# Designing a minibinder against O-acetyl-ADP-ribose deacetylase

The target is O-acetyl-ADP-ribose deacetylase, or possibly one domain of it: MSRVTAVRGDITRQQVDAVVNAANRGMRGGGGVDGAIHRAGGPEVLADCIARFPHGLTTGDAGWTTAGDLPARWVIHVVGPNHAAGERDRALLISCYRRALDVADELGATTVAFPLISAGIYGWPLDDAVDAAVTTLAETPSSVTEARIVAFDEAMFTRVERRLAAS

The starting minibinder is: MEYEEYYELMQELRELEASGVSDDPELAAVFDPDRPEFGAGAFYPPTPEELRRMRRIVRRNRR

Predicted structure:
């Protein structure tokens, strides 16, 4: 079982074994967290996405690449559901966290940093996105010892901290 | 409030897309499942260019 923690900070600066990216189905980078991870990781991250995922990934799935220049060994890319566009099956959001932990176990990663998947432009209701992250990471059997939820501002950090305390 | 405008623009973009009334290709590109703009699913501080584009898309579709 993983210890679920929260930090306020920049996910691209977390010193962990693996950092989770909120990717898109094309697996070719984008804006937001995805853009930030590709910028900080450098061109090796995109090159590895192309090599390992020539046809992308489907919603709810996960895959890994080199982390390039990030202070991590791997990036674990997940494709979250787009709630704003009608992808509202919560099982897809839960699958992102479960499959990310499965990939981390396969890699031997023991510390993993997570964003709040689908909470950005994809529009998953924020309190439910926090609940899905906290409960799934805490309840999924894994060799990961720390699952670190990274929030970039105080409002988001406070929401995650409150949910952790209620556990 | 740090990032208040970013959160407001994100909310407005989501509302515009959910309404279904706009055929603006720039709005559609924000939510393109294959190449979404401004991030697939997690908040991160926007670049100044991203903010300018978000403002433009919202302004154009609210008129």
């Amino acid at each position: 079982m993983s210890r679920v923690t929260a930090v306020r900070g920049d996910i691209t600066r977390q010193q962990v074994d693996a950092v989770v990216n909120a990717a898109n189905r094309g697996m070719r980078g984008g804006g937001g967290v995805d853009g930030a991870i590709h910028r900080a990781g450098g061109p090796e991250v995109l090159a590895d996405c192309i090599a390992r995922f020539p046809h992308g990934l489907t919603t709810g799935d996960a895959g890994w690449t080199t982390a390039g220049d990030l202070p991590a060994r791997w990036v674990i890319h997940v494709v979250g559901p787009n709630h704003a566009a009608g992808e509202r099956d919560r099982a897809l959001l839960i699958s992102c966290y479960r499959r990310a932990l499965d990939v981390a176990d396969e890699l031997g990663a023991t510390t993993v940093a997570f964003p709040l998947i689908s909470a950005g432009i994809y529009g998953w209701p924020l309190d439910d996105a926090v609940d899905a992250a906290v409960t799934t990471l805490a309840e999924t059997p894994s060799s990961v010892t720390e699952a670190r939820i990274v929030a970039f501002d105080e409002a988001m950090f406070t929401r995650v901290e409150r949910r952790l305390a209620a556990s | 409030m740090e990032y208040e405008e970013y959160y407001e623009l994100m909310q407005e973009l989501r509302e515009l897309e959910a309404s279904g009334v706009s055929d603006d290709p720039e709005l559609a590109a924000v939510f393109d499942p294959d190449r979404p703009e401004f991030g697939a699913g997690a908040f991160y501080p926007p670049t100044p260019e991203e903010l300018r584009r978000m403002r433009r898309i919202v302004r154009r579709n609210r008129r």

Every structure here is a computed model, and every change in binding is a prediction, not a measurement.

## The long loop, positions 36 to 44

What happens when the long loop gains bulk at one position and loses it at another? The first design combines Ala40Phe and Tyr44Val. In the incumbent, here the starting design, the binder's Ala40 rests on the target's Tyr122. Its Tyr44 hydrogen-bonds to the target's Asp10 and lies against Asp10, Thr12, Gly32, Val33 and Ala36. The pair comes out far behind in the prediction, and the incumbent stays. The model is too uncertain at both positions to read new contacts. Valine cannot make tyrosine's side-chain hydrogen bond, which probably hurts, but the share due to Phe40 is unknown.

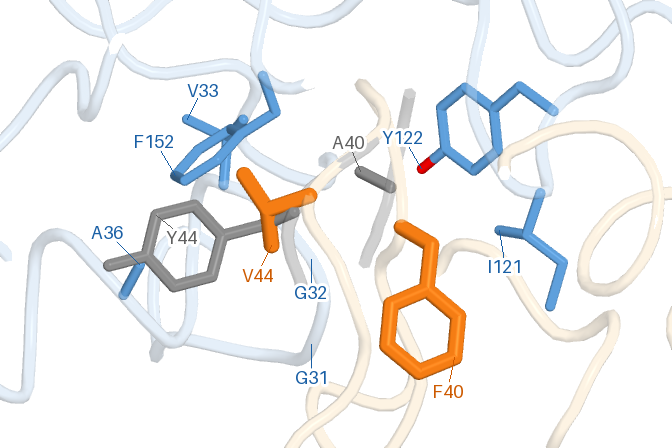
Ala40Phe and Tyr44Val near the target's Gly31, Gly32, Val33, Ala36, Ile121, Tyr122 and Phe152, with old side chains in gray, new ones in orange and target residues in blue. In every panel, a dashed line is a polar contact in that particular model; the discussion ignores those that don't recur across predictions.

Can the same loop take a more flexible residue at one end and a hydroxyl at the other? The mutations are Pro36Leu and Phe43Tyr. Pro36 touches the target's Asn24 and Tyr122, while Phe43 sits among Ala119, Gly120, Phe152 and Met156. The design comes out level with the incumbent, which is kept. Leu36 holds on to Tyr122 and pairs backbone to backbone with Gly31, but Tyr43 keeps only Met156. Nearby, the binder's Tyr3 trades Phe152 for Leu126 and new hydrogen bonds, and Tyr7 loses Asp153. Gains and losses may simply offset each other.

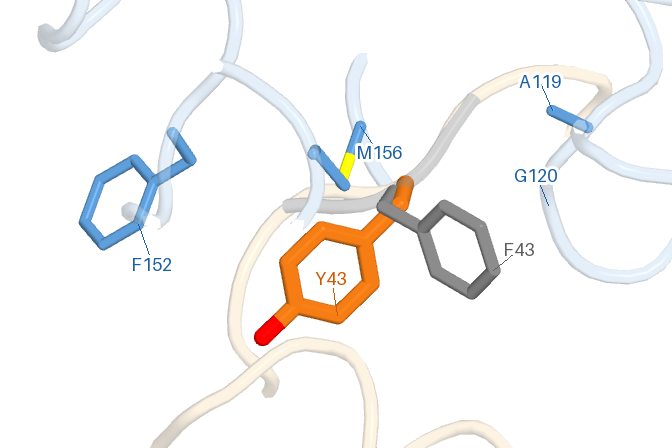
Phe43Tyr beside the target's Ala119, Gly120, Phe152 and Met156.

## The loop beside Arg25

Is a charge pair the best way to meet an arginine on the target? Asp34Met removes the binder's salt bridge with the target's Arg25, and Arg35Ser changes a neighbor with no steady contact. This design comes out ahead in the prediction and becomes the incumbent. Met34 now lies against Arg25 and Gly26 and pairs with Gly26 through the backbone, while Ser35 only grazes Asn24. Methionine's long nonpolar side chain can rest along the carbon chain of an arginine, which may repay the lost charge pair.

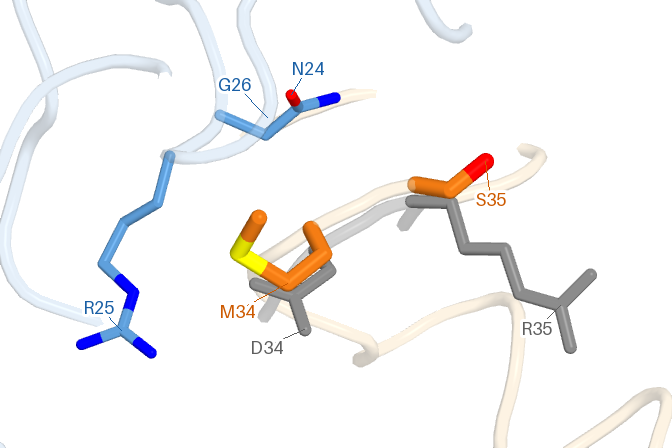
Asp34Met and Arg35Ser near the target's Asn24, Arg25 and Gly26.

## Helix 1, helix 2 and the Ile121 surface

How much does the contact with Ile121 depend on the shape of helix 1? The next design carries Leu13Pro, Phe38Thr and Phe43Tyr. Leu13, on helix 1, rests on the target's Ile121. Phe38, in the long loop, skims Gly31, Gly32 and Ile121, and Phe43 now touches Phe152 and Met156. Together the three mutations come out behind, and the incumbent stays. Pro13 touches nothing steadily and Tyr43 keeps only Met156, although Thr38 gains a backbone pairing with Gly31 and a contact with Tyr122. Proline fits poorly within a helix, so Pro13 is a likely source of trouble, but the trio cannot be separated.

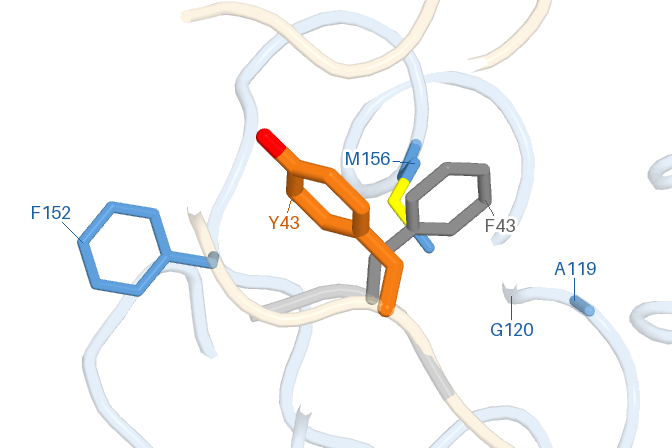
Phe43Tyr beside the target's Ala119, Gly120, Phe152 and Met156.

Could a large side chain be added on helix 1 while one is trimmed on helix 2? Glu17Phe starts from a residue with no steady contact, and Val30Ala from one that rests on the target's Ile121. The combination is computed to be favorable and becomes the incumbent. Phe17 reaches the target's Ala85, while Ala30 touches nothing. Elsewhere, Phe38 now lies against Ile121, and the side chain of Glu50, on helix 3, hydrogen-bonds to the backbone of Gly32. A nonpolar ring suits an alanine surface better than a charged glutamate does, a plausible part of the gain.

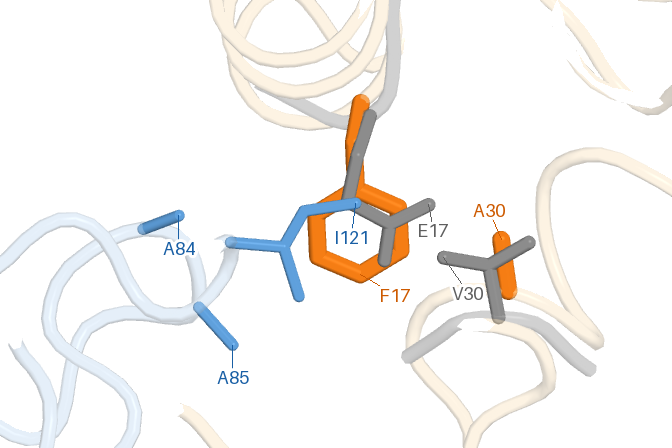
Glu17Phe and Val30Ala near the target's Ala84, Ala85 and Ile121.

## Around the helix ends and the loop at Tyr122

Does a residue that never meets the target matter? Pro25Glu, on helix 2, is a test with a single mutation, and Pro25 has no steady contact. The design comes out behind in the prediction, so the incumbent remains. Glu25 makes no contact either, though Glu50 loses its hydrogen bond with the target's Gly32. The contacts at position 25 itself do not explain the drop.

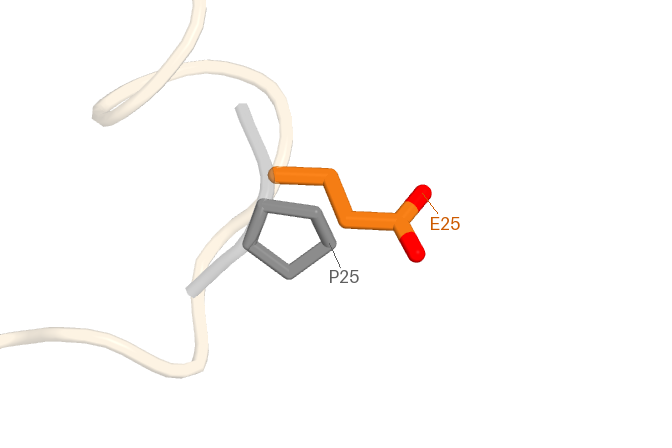
Pro25Glu, with no target residue close enough to be drawn.

What if helix 1 gains a charge and the long loop a proline? Ala18Asp alters a residue that just grazes the target's Ala84, and Ala40Pro one that touches Asn24 and Tyr122. The design is computed to be strongly unfavorable, and the incumbent is retained. Asp18 skims Ala84 and Arg88. Pro40 still meets Tyr122, along with the target's Ala23 and Asp34, while the binder's Arg14 loses Ile121. With so much contact left, the contacts explain little; proline's rigid backbone may suit this loop badly.

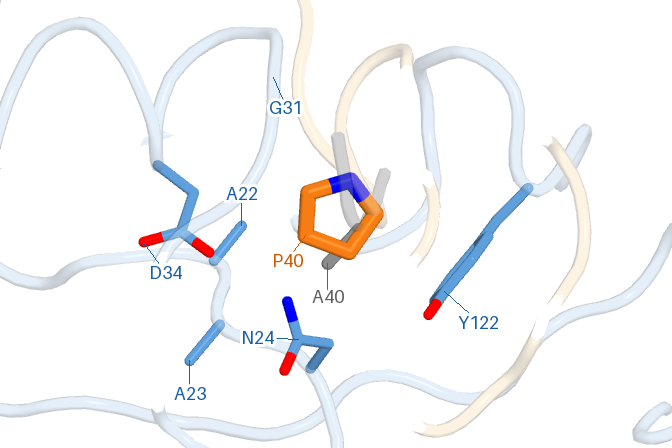
Ala40Pro near the target's Ala22, Ala23, Asn24, Gly31, Asp34 and Tyr122.

## Arg14 and its surroundings

Can a smaller ring stand in for a long arginine? Arg14His is made on helix 1, where Arg14 touches the target's Ala84, Ile121 and Gly123 and its side chain hydrogen-bonds to the backbone of Gly120. It comes with Pro33Gln, at a loop position that pairs with Arg25 through the backbone. The pair falls far behind in the prediction and is not carried forward. His14 only brushes its old neighbors and loses the bond to Gly120. Gln33 still hydrogen-bonds to Arg25, but Leu13 and Glu50 lose their contacts with Ile121 and Gly32. Histidine's shorter reach is a likely cause, though Gln33 may contribute.

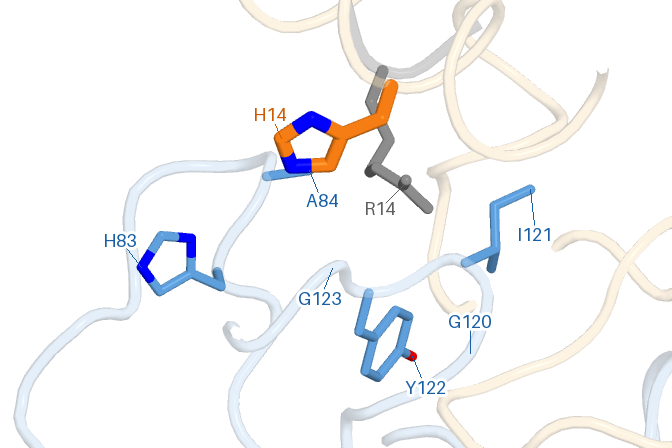
Arg14His near the target's His83, Ala84, Gly120, Ile121, Tyr122 and Gly123.

Back in the long loop, is a charge useful at position 37? Glu37Leu is made alone, and Glu37 does no more than skim the target's Gly31. The design comes out ahead and becomes the incumbent. Leu37 also just skims Gly31, while Gly41 loses its backbone pairing with Ser118 and Ala42 its contact with Val33. The contacts do not account for the gain; removing a negative charge may help in some less direct way.

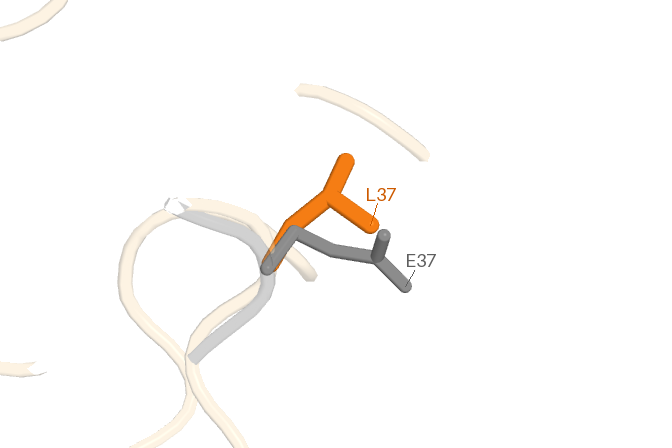
Glu37Leu, with no target residue close enough to be drawn.

If Arg14 matters for its charge, will lysine do? Arg14Lys is paired with Glu2Arg, near the start of the binder, where Glu2 lightly meets the target's Arg8. Arg14 still has its contacts with Ala84, Ile121 and Gly123 and its bond to the backbone of Gly120. The design comes out far behind, leaving the incumbent in place. Lys14 keeps only Gly123, and Arg2 touches nothing steadily. Phe17 gains Ala84 and the backbone of Phe31 a hydrogen bond to Asn82, yet the prediction still drops. Positive charge alone does not seem to replace arginine's contacts, although Arg2 could share the blame.

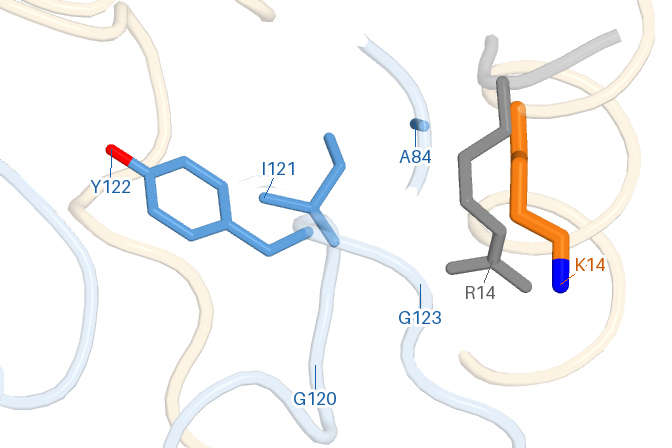
Arg14Lys near the target's Ala84, Gly120, Ile121, Tyr122 and Gly123.

Could position 14 work as a purely nonpolar contact instead? Arg14Ile joins Met10Gln, also on helix 1, and Glu50Asp on helix 3. Met10 rests on the target's Gly120 and Ile121, Arg14 has the contacts just described, and Glu50 hydrogen-bonds to the backbone of Gly32. The trio comes out behind, and the incumbent holds. Gln10 keeps its neighbors and adds a side-chain hydrogen bond to the backbone of Ile121. Ile14 retains Ile121 and Gly123 but cannot hydrogen-bond through its side chain, and the shorter Asp50 loses Gly32. Those two lost bonds are a reasonable, unproven explanation.

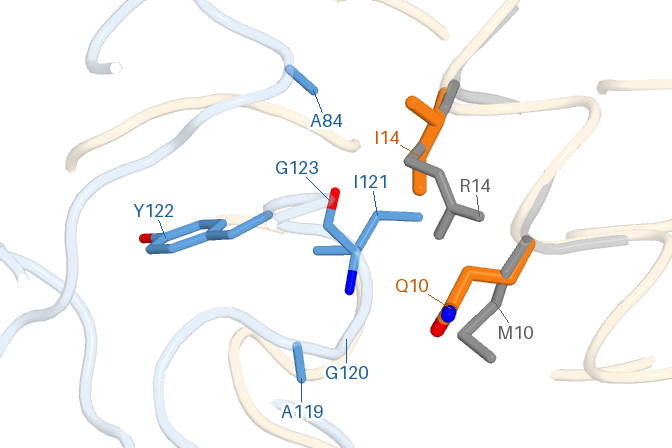
Met10Gln and Arg14Ile near the target's Ala84, Ala119, Gly120, Ile121, Tyr122 and Gly123.

## Met10, Met34 and the Gly32 side

Are the two methionines at the interface interchangeable with larger polar residues? Met10Arg replaces a side chain resting on the target's Gly120 and Ile121. Met34Tyr replaces one that lies against Arg25 and pairs with Gly26 through the backbone. The prediction puts this design far behind, and the incumbent stays. Both new residues keep the old contacts, so the damage shows elsewhere: Tyr3 loses Phe152, Tyr7 loses Asp153 and Arg14 loses Ile121. A charged Arg10 is probably a poor match for nonpolar Ile121, but Tyr34 cannot be cleared.

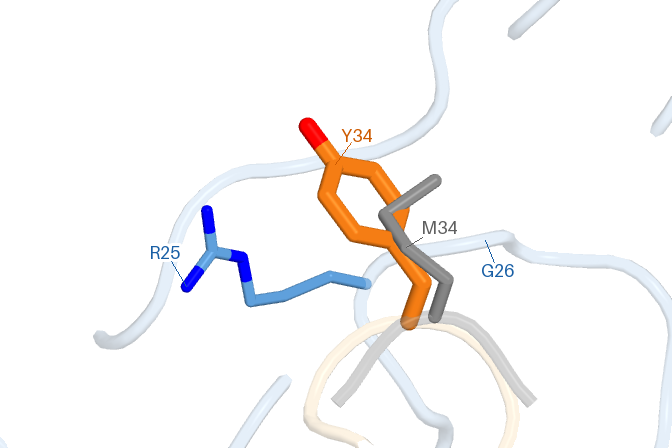
Met34Tyr near the target's Arg25 and Gly26.

Does the Gly32 side need both an aromatic ring and an acid? Phe38Met removes the ring that lies against the target's Ile121, and Glu50Thr removes the side chain bonded to the backbone of Gly32. The design is computed to be unfavorable, so the incumbent is kept. Met38 merely grazes Gly31 and Gly32, and Thr50 touches nothing. Gly41 and Ala42 regain Ser118 and Val33, but Tyr3 loses Phe152 and Asp153. Threonine is probably too short to reach Gly32, while the part played by Met38 stays open.

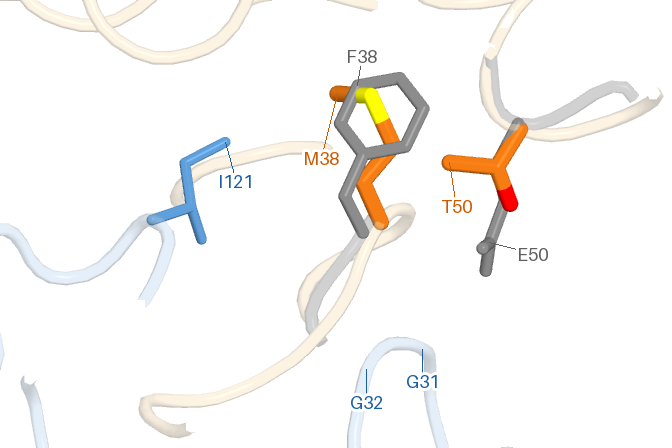
Phe38Met and Glu50Thr near the target's Gly31, Gly32 and Ile121.

## The Phe152 side and the loop at Gly41

What do an aromatic ring on helix 1 and a bare glycine in the loop each provide? Tyr3Val alters a residue that rests on the target's Phe152 and Asp153. Gly41Asp alters one that pairs with Ala119 and Gly120 through the backbone. The two together come out behind, and the incumbent stays. Val3 keeps Asp153 but loses Phe152. Asp41 touches Ala22 and Val33, and its side chain hydrogen-bonds to the backbone of Val33, yet its own backbone pairing with Ala119 is gone. Losing the ring that met Phe152 may outweigh the new contacts.

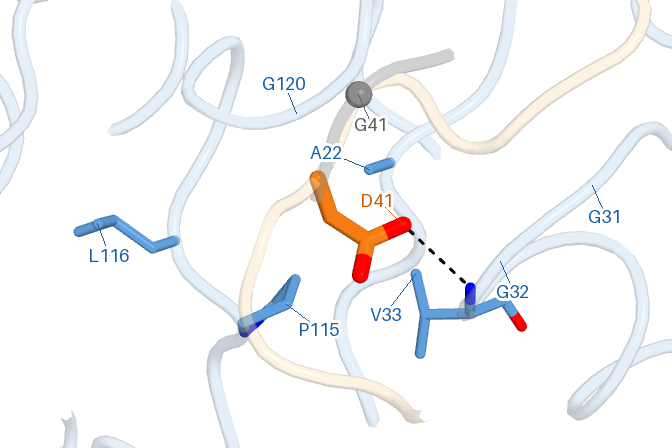
Gly41Asp near the target's Ala22, Gly31, Gly32, Val33, Pro115, Leu116 and Gly120.

And if the ring at position 3 grows instead? Tyr3Trp comes with Tyr6Phe, at a helix 1 position with no steady contact, and Phe43Ile, in a loop position touching the target's Phe152, Asp153 and Met156. This design comes out ahead in the prediction and becomes the incumbent. Trp3 still lies against Phe152 and Asp153, Phe6 touches nothing, and Ile43 meets Ala119 and Met156. Gly41 pairs with Ser118 again, and Ala42 returns to Val33. Tryptophan's larger aromatic surface may help against Phe152, but the three mutations were never separated.

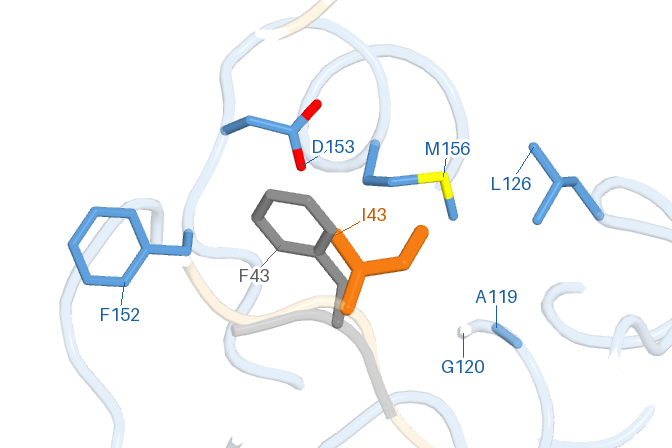
Phe43Ile near the target's Ala119, Gly120, Leu126, Phe152, Asp153 and Met156.

## The N-terminus and the end of helix 1

Do small changes away from the contacts register at all? Glu2Asp shortens an acid near the start of the binder, and Ser19Ala removes a hydroxyl on helix 1. Neither original residue has a steady contact. The design comes out level with the incumbent, which remains. The new residues make no steady contact either, in keeping with so little change.

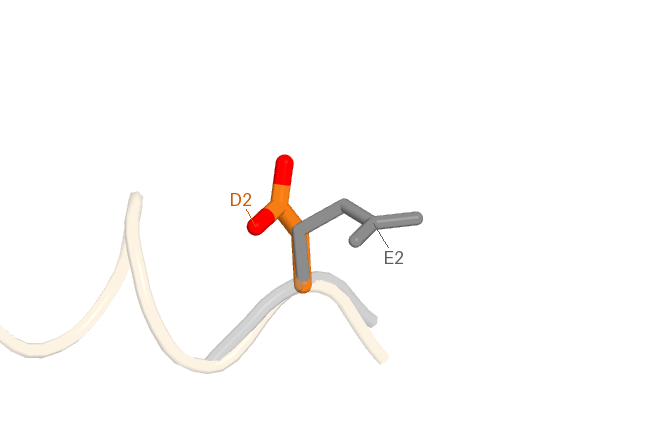
Glu2Asp, with no target residue close enough to be drawn.

What does Glu2Asp do by itself? The starting point is the same contact-free Glu2. Again the prediction is essentially unchanged, and the incumbent is kept. Asp2 also touches nothing steadily, and it keeps the negative charge, so a neutral result is unsurprising.

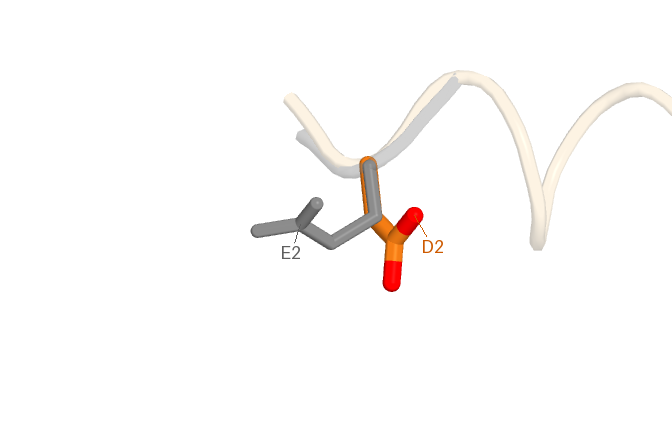
Glu2Asp alone, with no target residue close enough to be drawn.

## The best design

The overall best is the design that brought in Trp3, Phe6 and Ile43. It also carries Phe17, Ala30, Met34, Ser35 and Leu37, and is predicted to bind far better than the starting design: MEWEEFYELMQELRELFASGVSDDPELAAAFDPMSPLFGAGAIYPPTPEELRRMRRIVRRNRR

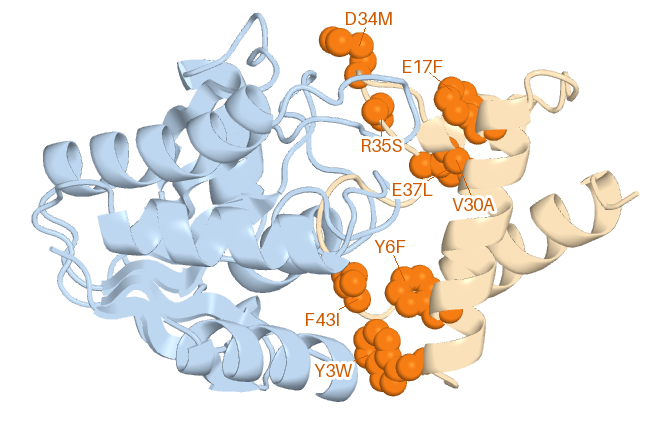
The whole final complex, with the target in pale blue, the binder in pale orange and the side chains that differ from the start as orange spheres.

## What this target wants from a binder

On helix 1, the predictions favor a large aromatic residue at position 3, against the target's Phe152 and Asp153, and a nonpolar one at position 10, against Gly120 and Ile121. Position 14 gives the most consistent lesson: histidine, lysine and isoleucine all fall behind there, though always in company. Arginine is favored because it combines contact with Ala84, Ile121 and Gly123 with a hydrogen bond to the backbone of Gly120. Phe17 adds contact with Ala85, and leucine looks safer than proline at position 13.

In the loops, Met34 suits Arg25 and Gly26 better than the original aspartate, with the caveat that Ser35 arrived alongside it. Leu37 is favored on its own evidence, even though its contacts do not say why. Position 40 seems to want a small, flexible residue, since phenylalanine and proline both go with large predicted losses. Gly41 is best left bare for its backbone pairing, and Tyr44 left in place for its hydrogen bond to Asp10, though each was tested only alongside another mutation. Position 43 is more forgiving: isoleucine sits in the best design, and tyrosine appears in both a level result and a losing one.

On helix 3, a glutamate at position 50 can reach the backbone of Gly32, which neither aspartate nor threonine does. Finally, distance from the target does not make a position free to change: Glu2Asp is neutral, but Pro25Glu costs predicted binding without touching the target at all.